Mutations on an 81-residue minibinder against a poplar GDSL esterase/lipase

Target, a GDSL esterase/lipase from Populus alba x Populus x berolinensis (possibly one domain of it): MGLPNSQPFNSQDGSMEGLRNGVNYGSAHATIISPISQSHSSFNQQLRQVYETFQLLQLQLRQDIAQDFIKSSMFYLSFGKDDYVDLFLRNSSGVMLKYSGQEFARILVNQMVHAIRTLYDANVRKIISTGILPLGCTPRVVWEWYNSTAIHHGTGCVEEVNELVLQYNTMLNEHIVELNLELPDAQIIFCDVYQGMMEVITNPTLYGTNPFSLFPFLRNSSLKLLPIHA
Starting minibinder: GLLIIIVPLDDDEEEIFDRMAKKRVGAFVVEDDDVLTIFFGLRDKDDDDSEPEPFVLKKSKDNGFFTLSLADDNVPVILLS

Folding the sequences together gives this model.
């Protein structure tokens, strides 16, 4: 028996029903860092929209009820991929000339940590913060870097790009451990998408997947999970 | 790309989240049109009989709402095109 299909009646009025069903603030090409020639990053724009949602909720409910609703809600944060694809790895950006991979990761992680602290100050307690998938194994990165000396013949992945991503993932995880110690009642989960995808690819029978069907992350078209059972 | 999703949790979903928070968590990410993130506990190297414990963040195609649940035989199929 499936759950009832309920649509928000009208999310413009800030109804409790609309908020109960979840809200997606995602956008294409959303970067943590704002390019120098542009005023604001898409990440900061999404955070502003989240705070507007909290304000609307507090206008409709008693303060303690609104705070409890926020504290019991899970916040899924998935950022960083576009900063590498659209900024660091894009030749025209000039970012690679200005920052090492480690310096770039530190800038991104500091912004993520600041955002998590700000969300906590707004009564957020439950957060899933994702790392970045192995971008060096994605078709776009492999194709764009095919003629680079960074490509390893026979592996199919651009290891230098994957190392950049691992620098970010490692640093983010370290800061999340610290945030969990620092922030009372916070539950901040670092979701290791890099290792998760590699684990599923290398152990398909354990996770009920076919390694051939896991290569969808190497294509940027429609993608659906395929449960594979013997 | 996907950035911020807010998922209000009922009591059962909070218990699922609490279980996730005690584990080393991985994920498998799906395409934007049918955004479905599968979270699972990654295996401990010191426990040979540990099984991944799958959790699913599902997005409804009708309204885009998300729920957190334990995975079952309704997990979406990955199609290669």
């Amino acid at each position: 028996m499936g759950l009832p299909n309920s649509q928000p009646f009208n999310s413009q009025d800030g109804s409790m029903e609309g908020l109960r069903n979840g809200v997606n603030y995602g956008s294409a090409h959303a970067t943590i860092i704002s390019p120098i020639s542009q005023s604001h990053s898409s990440f900061n724009q999404q955070l502003r929209q989240v705070y507007e949602t909290f304000q609307l909720l507090q206008l409709q409910l008693r303060q303690d009820i609104a705070q409890d609703f926020i504290k019991s809600s899970m916040f899924y944060l998935s950022f960083g991929k576009d900063d590498y694809v659209d900024l660091f790895l894009r030749n025209s950006s000039g970012v690679m000339l200005k920052y090492s991979g480690q310096e770039f990761a530190r800038i991104l992680v500091n912004q993520m940590v600041h955002a998590i602290r700000t969300l906590y100050d707004a009564n957020v307690r439950k957060i899933i913060s994702t790392g970045i998938l192995p971008l060096g194994c994605t078709p776009r990165v492999v194709w764009e870097w095919y003629n680079s000396t960074a490509i390893h013949h026979g592996t199919g992945c651009v290891e230098e790009v994957n190392e950049l991503v691992l620098q970010y993932n490692t640093m983010l995880n370290e800061h999340i451990v610290e945030l969990n110690l620092e922030l009372p009642d916070a539950q901040i989960i670092f979701c290791d998408v890099y290792q998760g995808m590699m684990e599923v690819i290398t152990n398909p029978t354990l996770y009920g997947t076919n390694p051939f069907s896991l290569f969808p992350f190497l294509r940027n078209s429609s993608l659906k999970l395929l449960p594979i059972h013997a | 790309g996907l950035l911020i999703i807010i998922v209000p949790l009922d009591d059962d979903e909070e218990e699922i989240f609490d279980r996730m928070a005690k584990k080393r968590v991985g994920a498998f990410v799906v395409e934007d049109d049918d955004v479905l993130t599968i979270f699972f506990g990654l295996r401990d190297k010191d426990d040979d009989d540990s099984e991944p414990e799958p959790f699913v963040l599902k997005k409804s195609k009708d309204n885009g709402f998300f729920t957190l649940s334990l995975a079952d035989d309704n997990v979406p199929v990955i199609l290669l095109s």

The binder sits on a largely nonpolar site. Target strands supply Asn21 to Asn24, Met74 to Ser78, Lys126 to Ile128 and Gln187 to Asp192, and helices add residues such as Val50, Phe69, Met197 and Tyr207. Arg20 and Lys126 bring positive charge. The binder's first strand (Leu2 to Val7) pairs with target backbone, its first helix lies over Lys126, Ile128 and Ile189, and its second and third strands cover the region around Cys191 and the helix after it. Everything here, poses and changes in binding alike, is computed by a model that scores predicted interfaces; nothing is measured.

The first design carries G41I, N63T and F65E. Binder Gly41 (strand 3) and Asn63 (a loop) have no lasting contact with the target, while Phe65 (strand 5) packs against target Asn21. In terms of predicted binding, the three together are an improvement over the starting design, and all three are kept. Ile41 and Thr63 still touch nothing steadily, and Glu65 stays against Asn21. The pose moves, and binder Leu2 gains a backbone hydrogen bond with target Ser27. These contacts don't show which mutation matters.

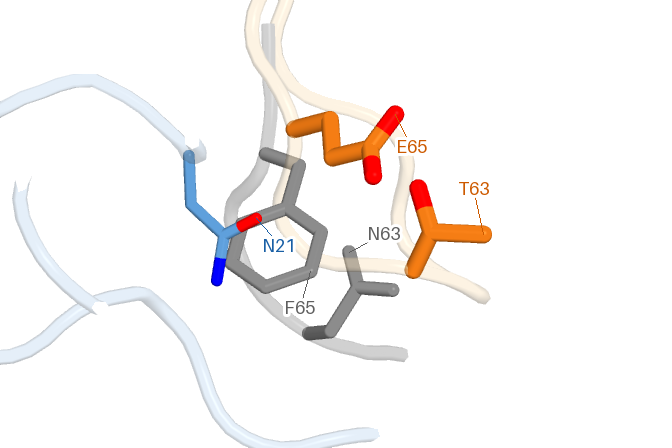
F65E and N63T near target Asn21, with the old binder laid onto the new pose; old side chains are gray, new ones orange and target residues blue. These views use one predicted model apiece and draw its polar contacts as dashes; a bond that most other predictions lack is treated as absent in the text.

Next come I4F and V25K. Binder Ile4, on strand 1, pairs with the backbone of target Tyr25 and packs among Tyr25, Gln46, Leu47, Val50, Leu77 and Phe79. Val25, on strand 2, packs on Ile189 and Cys191 and pairs with Asp192. As for I4F with V25K on this binder, it is predicted to bind the target much more loosely, so neither is kept. Phe4 stays in the nonpolar pocket but no longer packs on Tyr25, and Lys25 loses all steady contact. A charged lysine probably suits the Ile189 and Cys191 surface poorly, though the pair can't be separated.

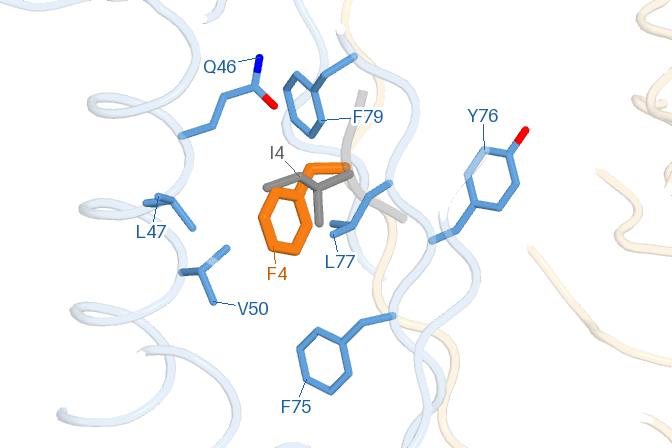
I4F among target Gln46, Leu47, Val50, Phe75, Tyr76, Leu77 and Phe79.

E31Y and L80F change binder residues at the end of strand 2 and in the C-terminal loop, neither with a steady target contact. Together they yield a binder that, compared to the best design so far, is predicted to grip the target about as firmly, and they are not carried forward. Tyr31 only brushes target Pro216 and Asn220, and Phe80 reaches nothing. With so little contact made or lost, a flat result is unsurprising.

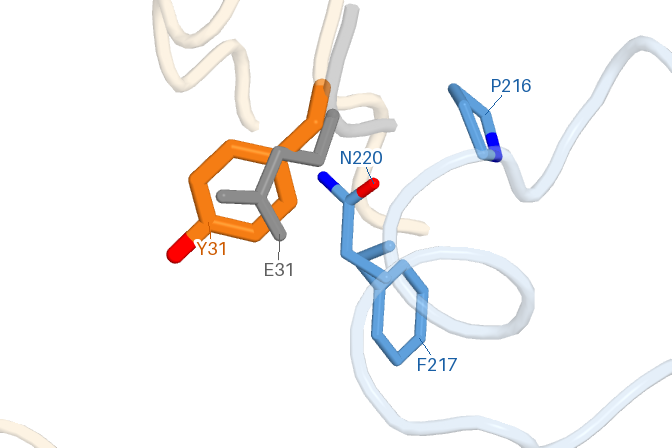
E31Y beside target Pro216, Phe217 and Asn220.

F17Q and P76W touch two very different places. Binder Phe17, on helix 1, packs on target Met74, Lys126, Ile127, Ile128, Gln187 and Ile189; Pro76, in a late loop, has no steady contact. Predicted affinity after the two mutations stands below that of the best design so far, which stays as it was. Gln17 keeps only Lys126, and Trp76 gains nothing. The likely reason is that a polar glutamine gives up the nonpolar contacts that phenylalanine makes.

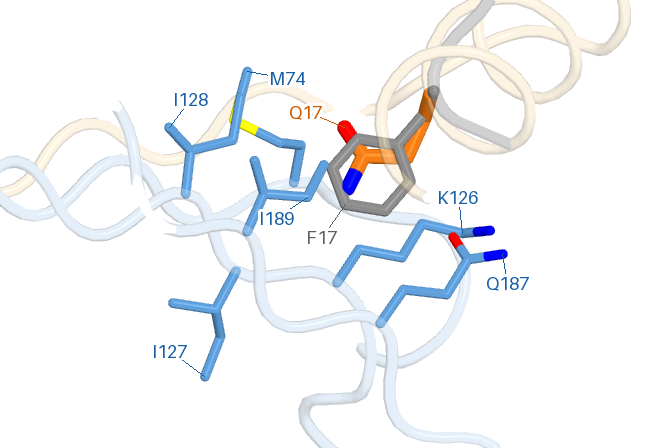
F17Q near target Met74, Lys126, Ile127, Ile128, Gln187 and Ile189.

P8A and L9N sit side by side in the loop after strand 1. Binder Pro8 packs on target Arg20 and Phe69; Leu9 packs on Met74 and shares a backbone hydrogen bond with Ser72. In terms of predicted binding, the pair is a step backward from the best design so far, and it is dropped. Ala8 touches nothing steadily, Asn9 just grazes Arg20, and the bond to Ser72 is gone. Less nonpolar surface in this loop is a plausible cause, without saying which position counts more.

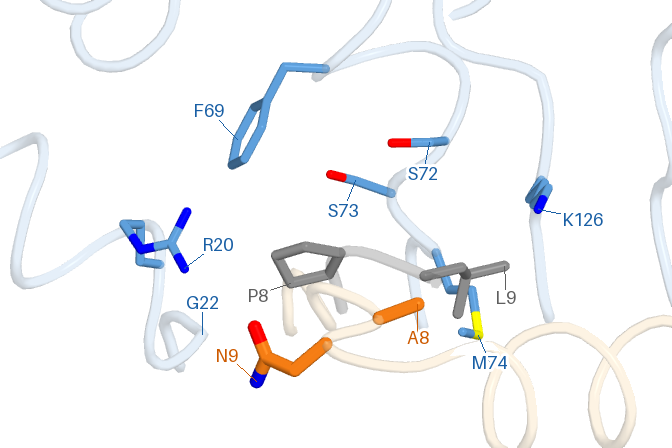
P8A and L9N near target Arg20, Gly22, Phe69, Ser72, Ser73, Met74 and Lys126.

I4Q returns to binder Ile4, still packed in the Tyr25, Val50 and Leu77 pocket, and comes with L79F, where loop residue Leu79 packs on target Tyr207. As for this pair on the binder, it is predicted to bind the target more loosely, and it is not kept. Gln4 holds on only to Tyr25 and loses its backbone hydrogen bonds, while Phe79 merely grazes Tyr207. A polar side chain is probably a poor match for the pocket, though L79F may contribute.

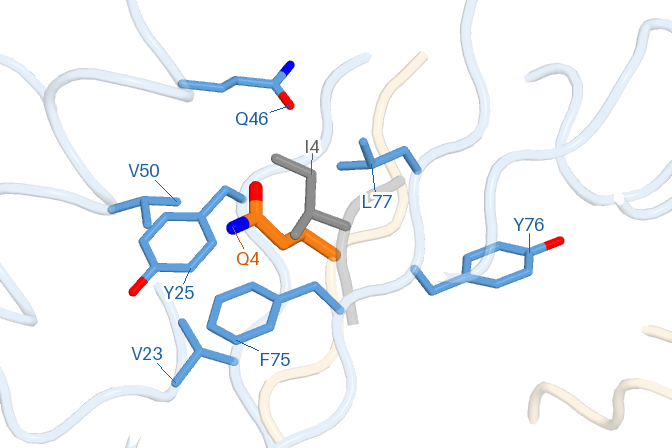
I4Q near target Val23, Tyr25, Gln46, Val50, Phe75, Tyr76 and Leu77.

V7M and A27G come together. Binder Val7, on strand 1, pairs with the backbone of target Met74 and packs on it; Ala27, on strand 2, lightly touches the stretch from Cys191 to Met197. The two yield a binder that, compared to the best design so far, is predicted to grip the target more firmly, and both are carried forward. Met7 keeps the backbone pairing but not the steady packing, and Gly27 still makes only light contact. Elsewhere, binder Glu14 forms a salt bridge with target Lys126. That pairing of opposite charges may help, but the contacts don't assign credit to either mutation.

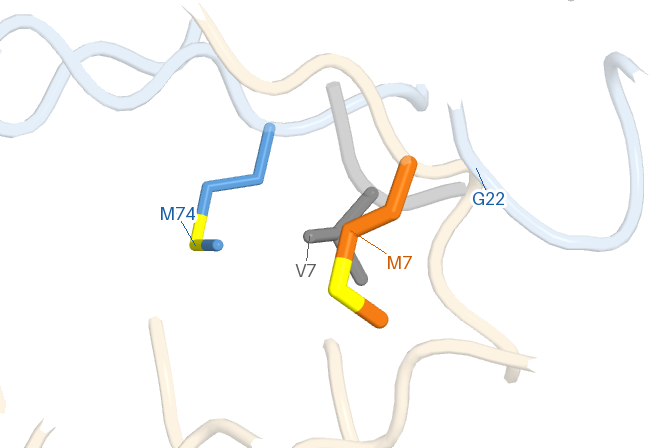
V7M near target Gly22 and Met74.

M7V puts valine back at position 7, alongside I38P and F66A. Binder Met7 pairs with the backbone of target Met74, Ile38 (strand 3) packs on Tyr76, and Phe66 (strand 5) packs on Asn21 and Gly22 while pairing with Asn21. Predicted affinity after the three mutations stands far below that of the best design so far, so Met7, Ile38 and Phe66 stay. Val7 packs on Met74 again, but Pro38 loses Tyr76 and Ala66 keeps only its backbone bond. Proline tends to disturb a strand, which may account for part of the drop.

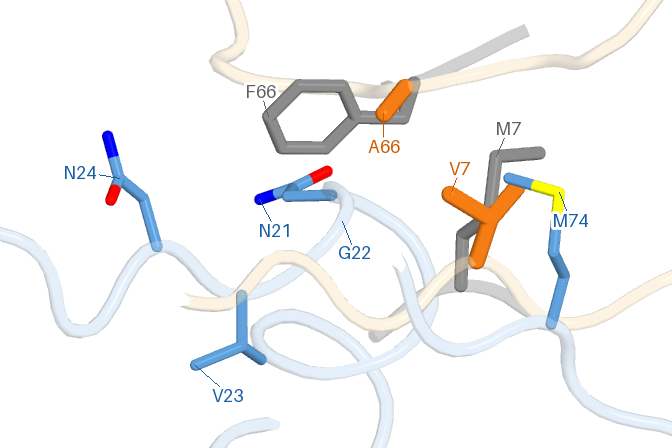
M7V and F66A near target Asn21, Gly22, Val23, Asn24 and Met74.

I4E and A21L pair a strand 1 mutation with one on helix 1. Binder Ile4 pairs with target Tyr25 and packs on Tyr25, Val50 and Leu77; Ala21 packs on Gln187 and Ile189. In terms of predicted binding, this is a large step backward from the best design so far, and neither mutation is kept. Glu4 ends up against Asn24, with Leu3 taking over at Tyr25 and Val50. Leu21 keeps the contacts of Ala21, but binder Asp18 loses its salt bridge with Lys126. A negative charge is probably unwelcome in the nonpolar pocket.

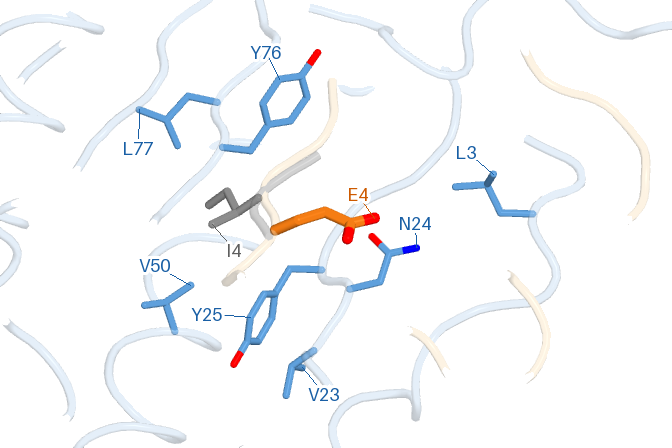
I4E near target Leu3, Val23, Asn24, Tyr25, Val50, Tyr76 and Leu77.

P8F and G26F both add an aromatic ring. Binder Pro8 packs on target Leu19, Arg20 and Phe69; Gly26, on strand 2, barely meets Cys191 and Asp192. As for the pair on this binder, it is predicted to bind the target about like the best design so far, which stays unchanged. Phe8 packs on Arg20, Phe69 and Ser72 and pairs with the backbone of Leu19, and Phe26 packs on Asp192 and Gln195. The contacts don't explain why this extra packing brings no predicted gain.

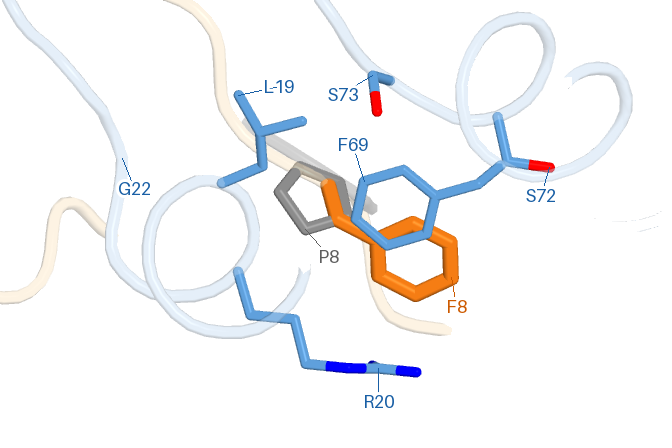
P8F near target Leu19, Arg20, Gly22, Phe69, Ser72 and Ser73.

M7I and L79F revisit two positions. Binder Met7 pairs with the backbone of target Met74, and Leu79 packs on Tyr207. Together they yield a binder that, compared to the best design so far, is predicted to grip the target less firmly, and they are left out. Ile7 keeps the pairing and packs on Met74, while Phe79 leaves Tyr207 and only skims Val200. Binder Leu9 also loses Lys126. Fewer contacts at the edges may matter, but the cause isn't clear.

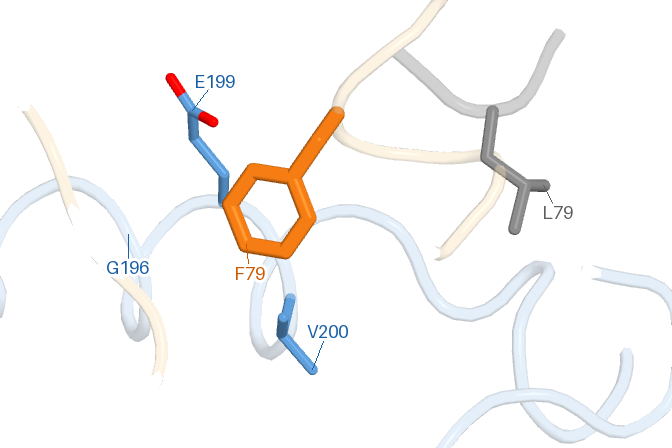
L79F near target Gly196, Glu199 and Val200, with the old binder laid onto the new pose.

E65W and L79Q alter two outer positions. Binder Glu65 packs on target Asn21, and Leu79 packs on Tyr207. Predicted affinity after the two mutations stands about level with that of the best design so far, and neither is adopted. Trp65 only grazes Asn21, and Gln79 does the same at Leu206. Both contacts weaken, so their contribution to the modelled binding may be small.

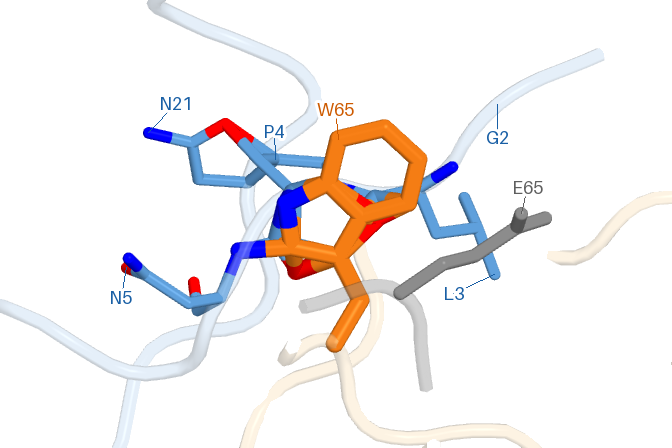
E65W near target Gly2, Leu3, Pro4, Asn5 and Asn21.

M7Q and F28D place polar groups on strands 1 and 2. Binder Met7 pairs with the backbone of target Met74, and Phe28 packs on Leu218. In terms of predicted binding, the pair is a large step backward from the best design so far, and it is dropped. Gln7 keeps its backbone bond and Asp28 packs on Met197, but binder Asp18 loses its salt bridge with Lys126. Swapping nonpolar side chains for a polar and a charged one is the likely problem, with the shares unknown.

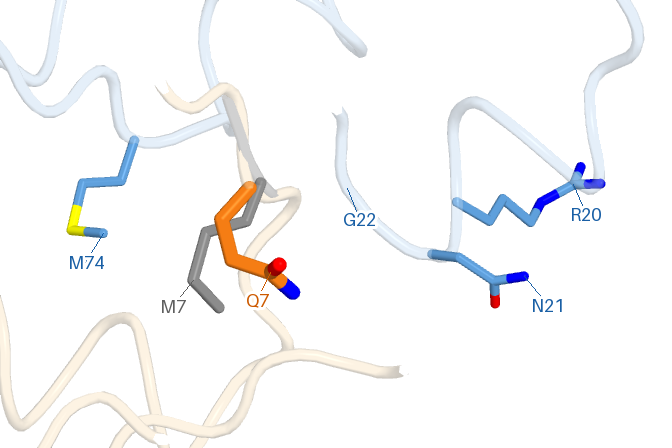
M7Q near target Arg20, Asn21, Gly22 and Met74.

L2F and P8M work on strand 1 and the loop after it. Binder Leu2 lightly touches target Gly26, Gln46, Ser78 and Phe79; Pro8 packs on Leu19, Arg20 and Phe69. As for the pair on this binder, it is predicted to bind about as tightly as the best design so far, so neither is taken up. Phe2 packs on Tyr76 and Ser78 and pairs with Ser78, and Met8 keeps Phe69. The salt bridge between binder Asp18 and target Lys126 disappears, so gains and losses may cancel.

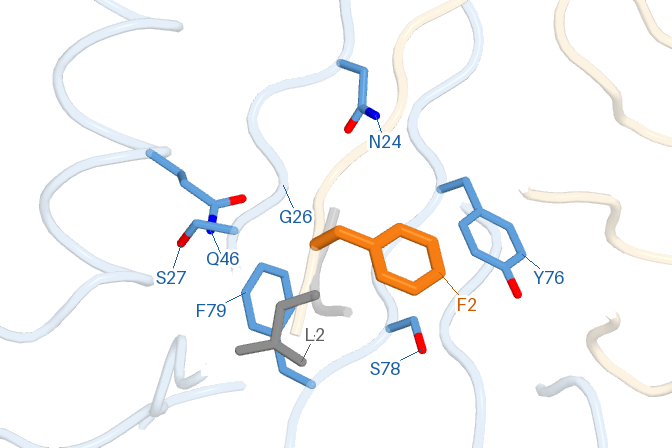
L2F near target Asn24, Gly26, Ser27, Gln46, Tyr76, Ser78 and Phe79.

G26S and V77A are both modest in size. Binder Gly26 barely meets target Cys191 and Asp192, and Val77, in the C-terminal loop, has no steady contact. Together they yield a binder that, compared to the best design so far, is predicted to grip the target more firmly, and both are carried forward. Ser26 packs on Asp192, Ala77 lightly touches Tyr207, and binder Arg24 gains a hydrogen bond to Gln195. A small polar side chain plausibly suits the acidic Asp192, though V77A may share the credit.

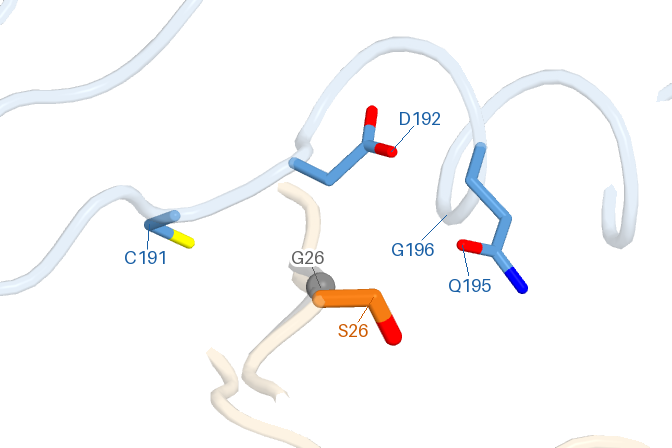
G26S near target Cys191, Asp192, Gln195 and Gly196.

E13R and G27L combine a charge reversal with a larger side chain. Binder Glu13, on helix 1, forms a salt bridge with target Arg20; Gly27 lightly touches residues from Cys191 to Met197. Predicted affinity after the two mutations stands far below that of the best design so far, and both are rejected. Arg13 has no steady contact, while Leu27 packs on Thr130, Cys191 and Val193. The pose shifts, and binder Gly1 loses its backbone hydrogen bonds to Ser27, Ala30 and Asp82. Arginine facing Arg20 sets like charges against each other, a likely part of the loss.

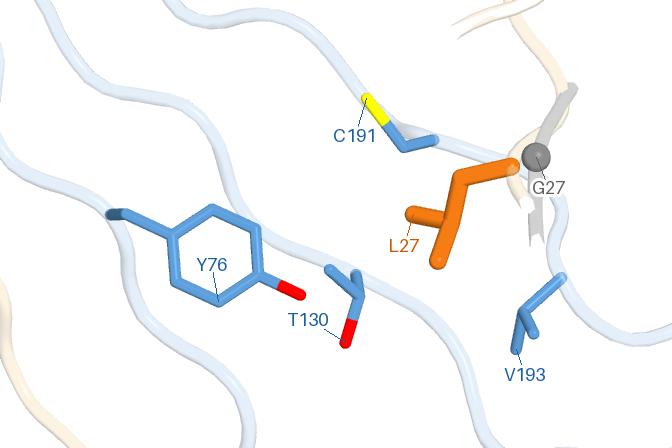
G27L near target Tyr76, Thr130, Cys191 and Val193.

L9F and F17Y keep both positions largely nonpolar. Binder Leu9 pairs with target Ser72 and packs on Met74 and Lys126; Phe17 packs on Met74, Lys126, Ile127, Ile128, Gln187 and Ile189. In terms of predicted binding, the pair is a step backward from the best design so far, and it is not kept. Phe9 holds every contact of Leu9, and Tyr17 adds hydrogen bonds to the backbone of Ile127 and Gln187. However, binder Asp18 loses its salt bridge with Lys126, which may outweigh them.

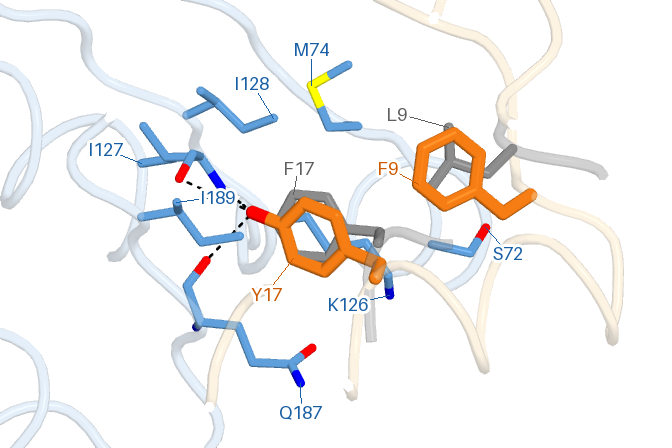
F17Y and L9F near target Ser72, Met74, Lys126, Ile127, Ile128, Gln187 and Ile189.

The best design overall is therefore the one that adds G26S and V77A to G41I, N63T, F65E, V7M and A27G. It is predicted to bind far better than the starting design, with a confidently modelled interface. Its first strand has slipped by one position: Leu3, not Ile4, now pairs with target Tyr25, and Met7 packs on Phe54, Phe69 and Ser73.

Final minibinder: GLLIIIMPLDDDEEEIFDRMAKKRVSGFVVEDDDVLTIFFILRDKDDDDSEPEPFVLKKSKDTGEFTLSLADDNVPAILLS

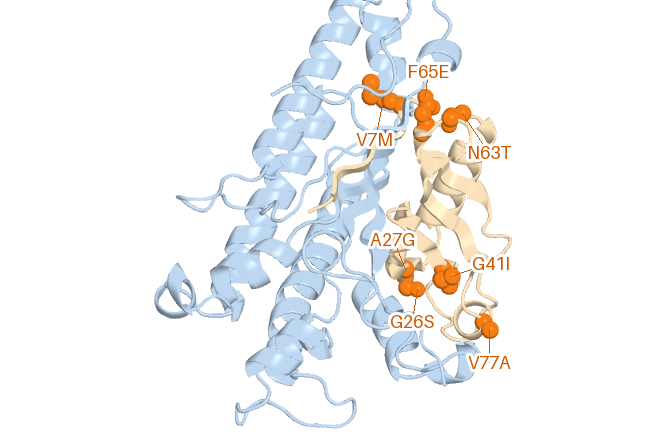
The whole final complex, with the target pale blue, the binder pale orange and the side chains that differ from the start as orange spheres.

What does this target want from a binder? The predictions favor a nonpolar first strand that pairs with target backbone near Val23, Tyr25, Met74 and Tyr76. Isoleucine is the safe choice at position 4, since phenylalanine, glutamine and glutamate all appear in weaker designs. Methionine arrives at position 7 in a gain, and valine, isoleucine and glutamine there all come with losses, but always beside other mutations. In the following loop, position 8 seems to tolerate proline, phenylalanine or methionine, while leucine at position 9 looks worth keeping.

On the helix, phenylalanine at position 17 covers the nonpolar patch around Ile128 and Ile189, and neither glutamine nor tyrosine improves on it in the designs tried. Acidic residues at 13, 14 and 18 match the positive charges of Arg20 and Lys126, so avoid reversing them. On strand 2, keep 25 and 28 nonpolar, use a small residue such as serine at 26, and be wary of bulk at 27, where leucine appears only alongside E13R. Nonpolar residues at 38 and 66 also look useful, though they were changed only together. The outer positions 31 and 80 seem to matter little, and position 65 accepts glutamate or tryptophan at similar predicted strength. Most of these mutations were tested in company, so treat each lesson as a lead to test singly.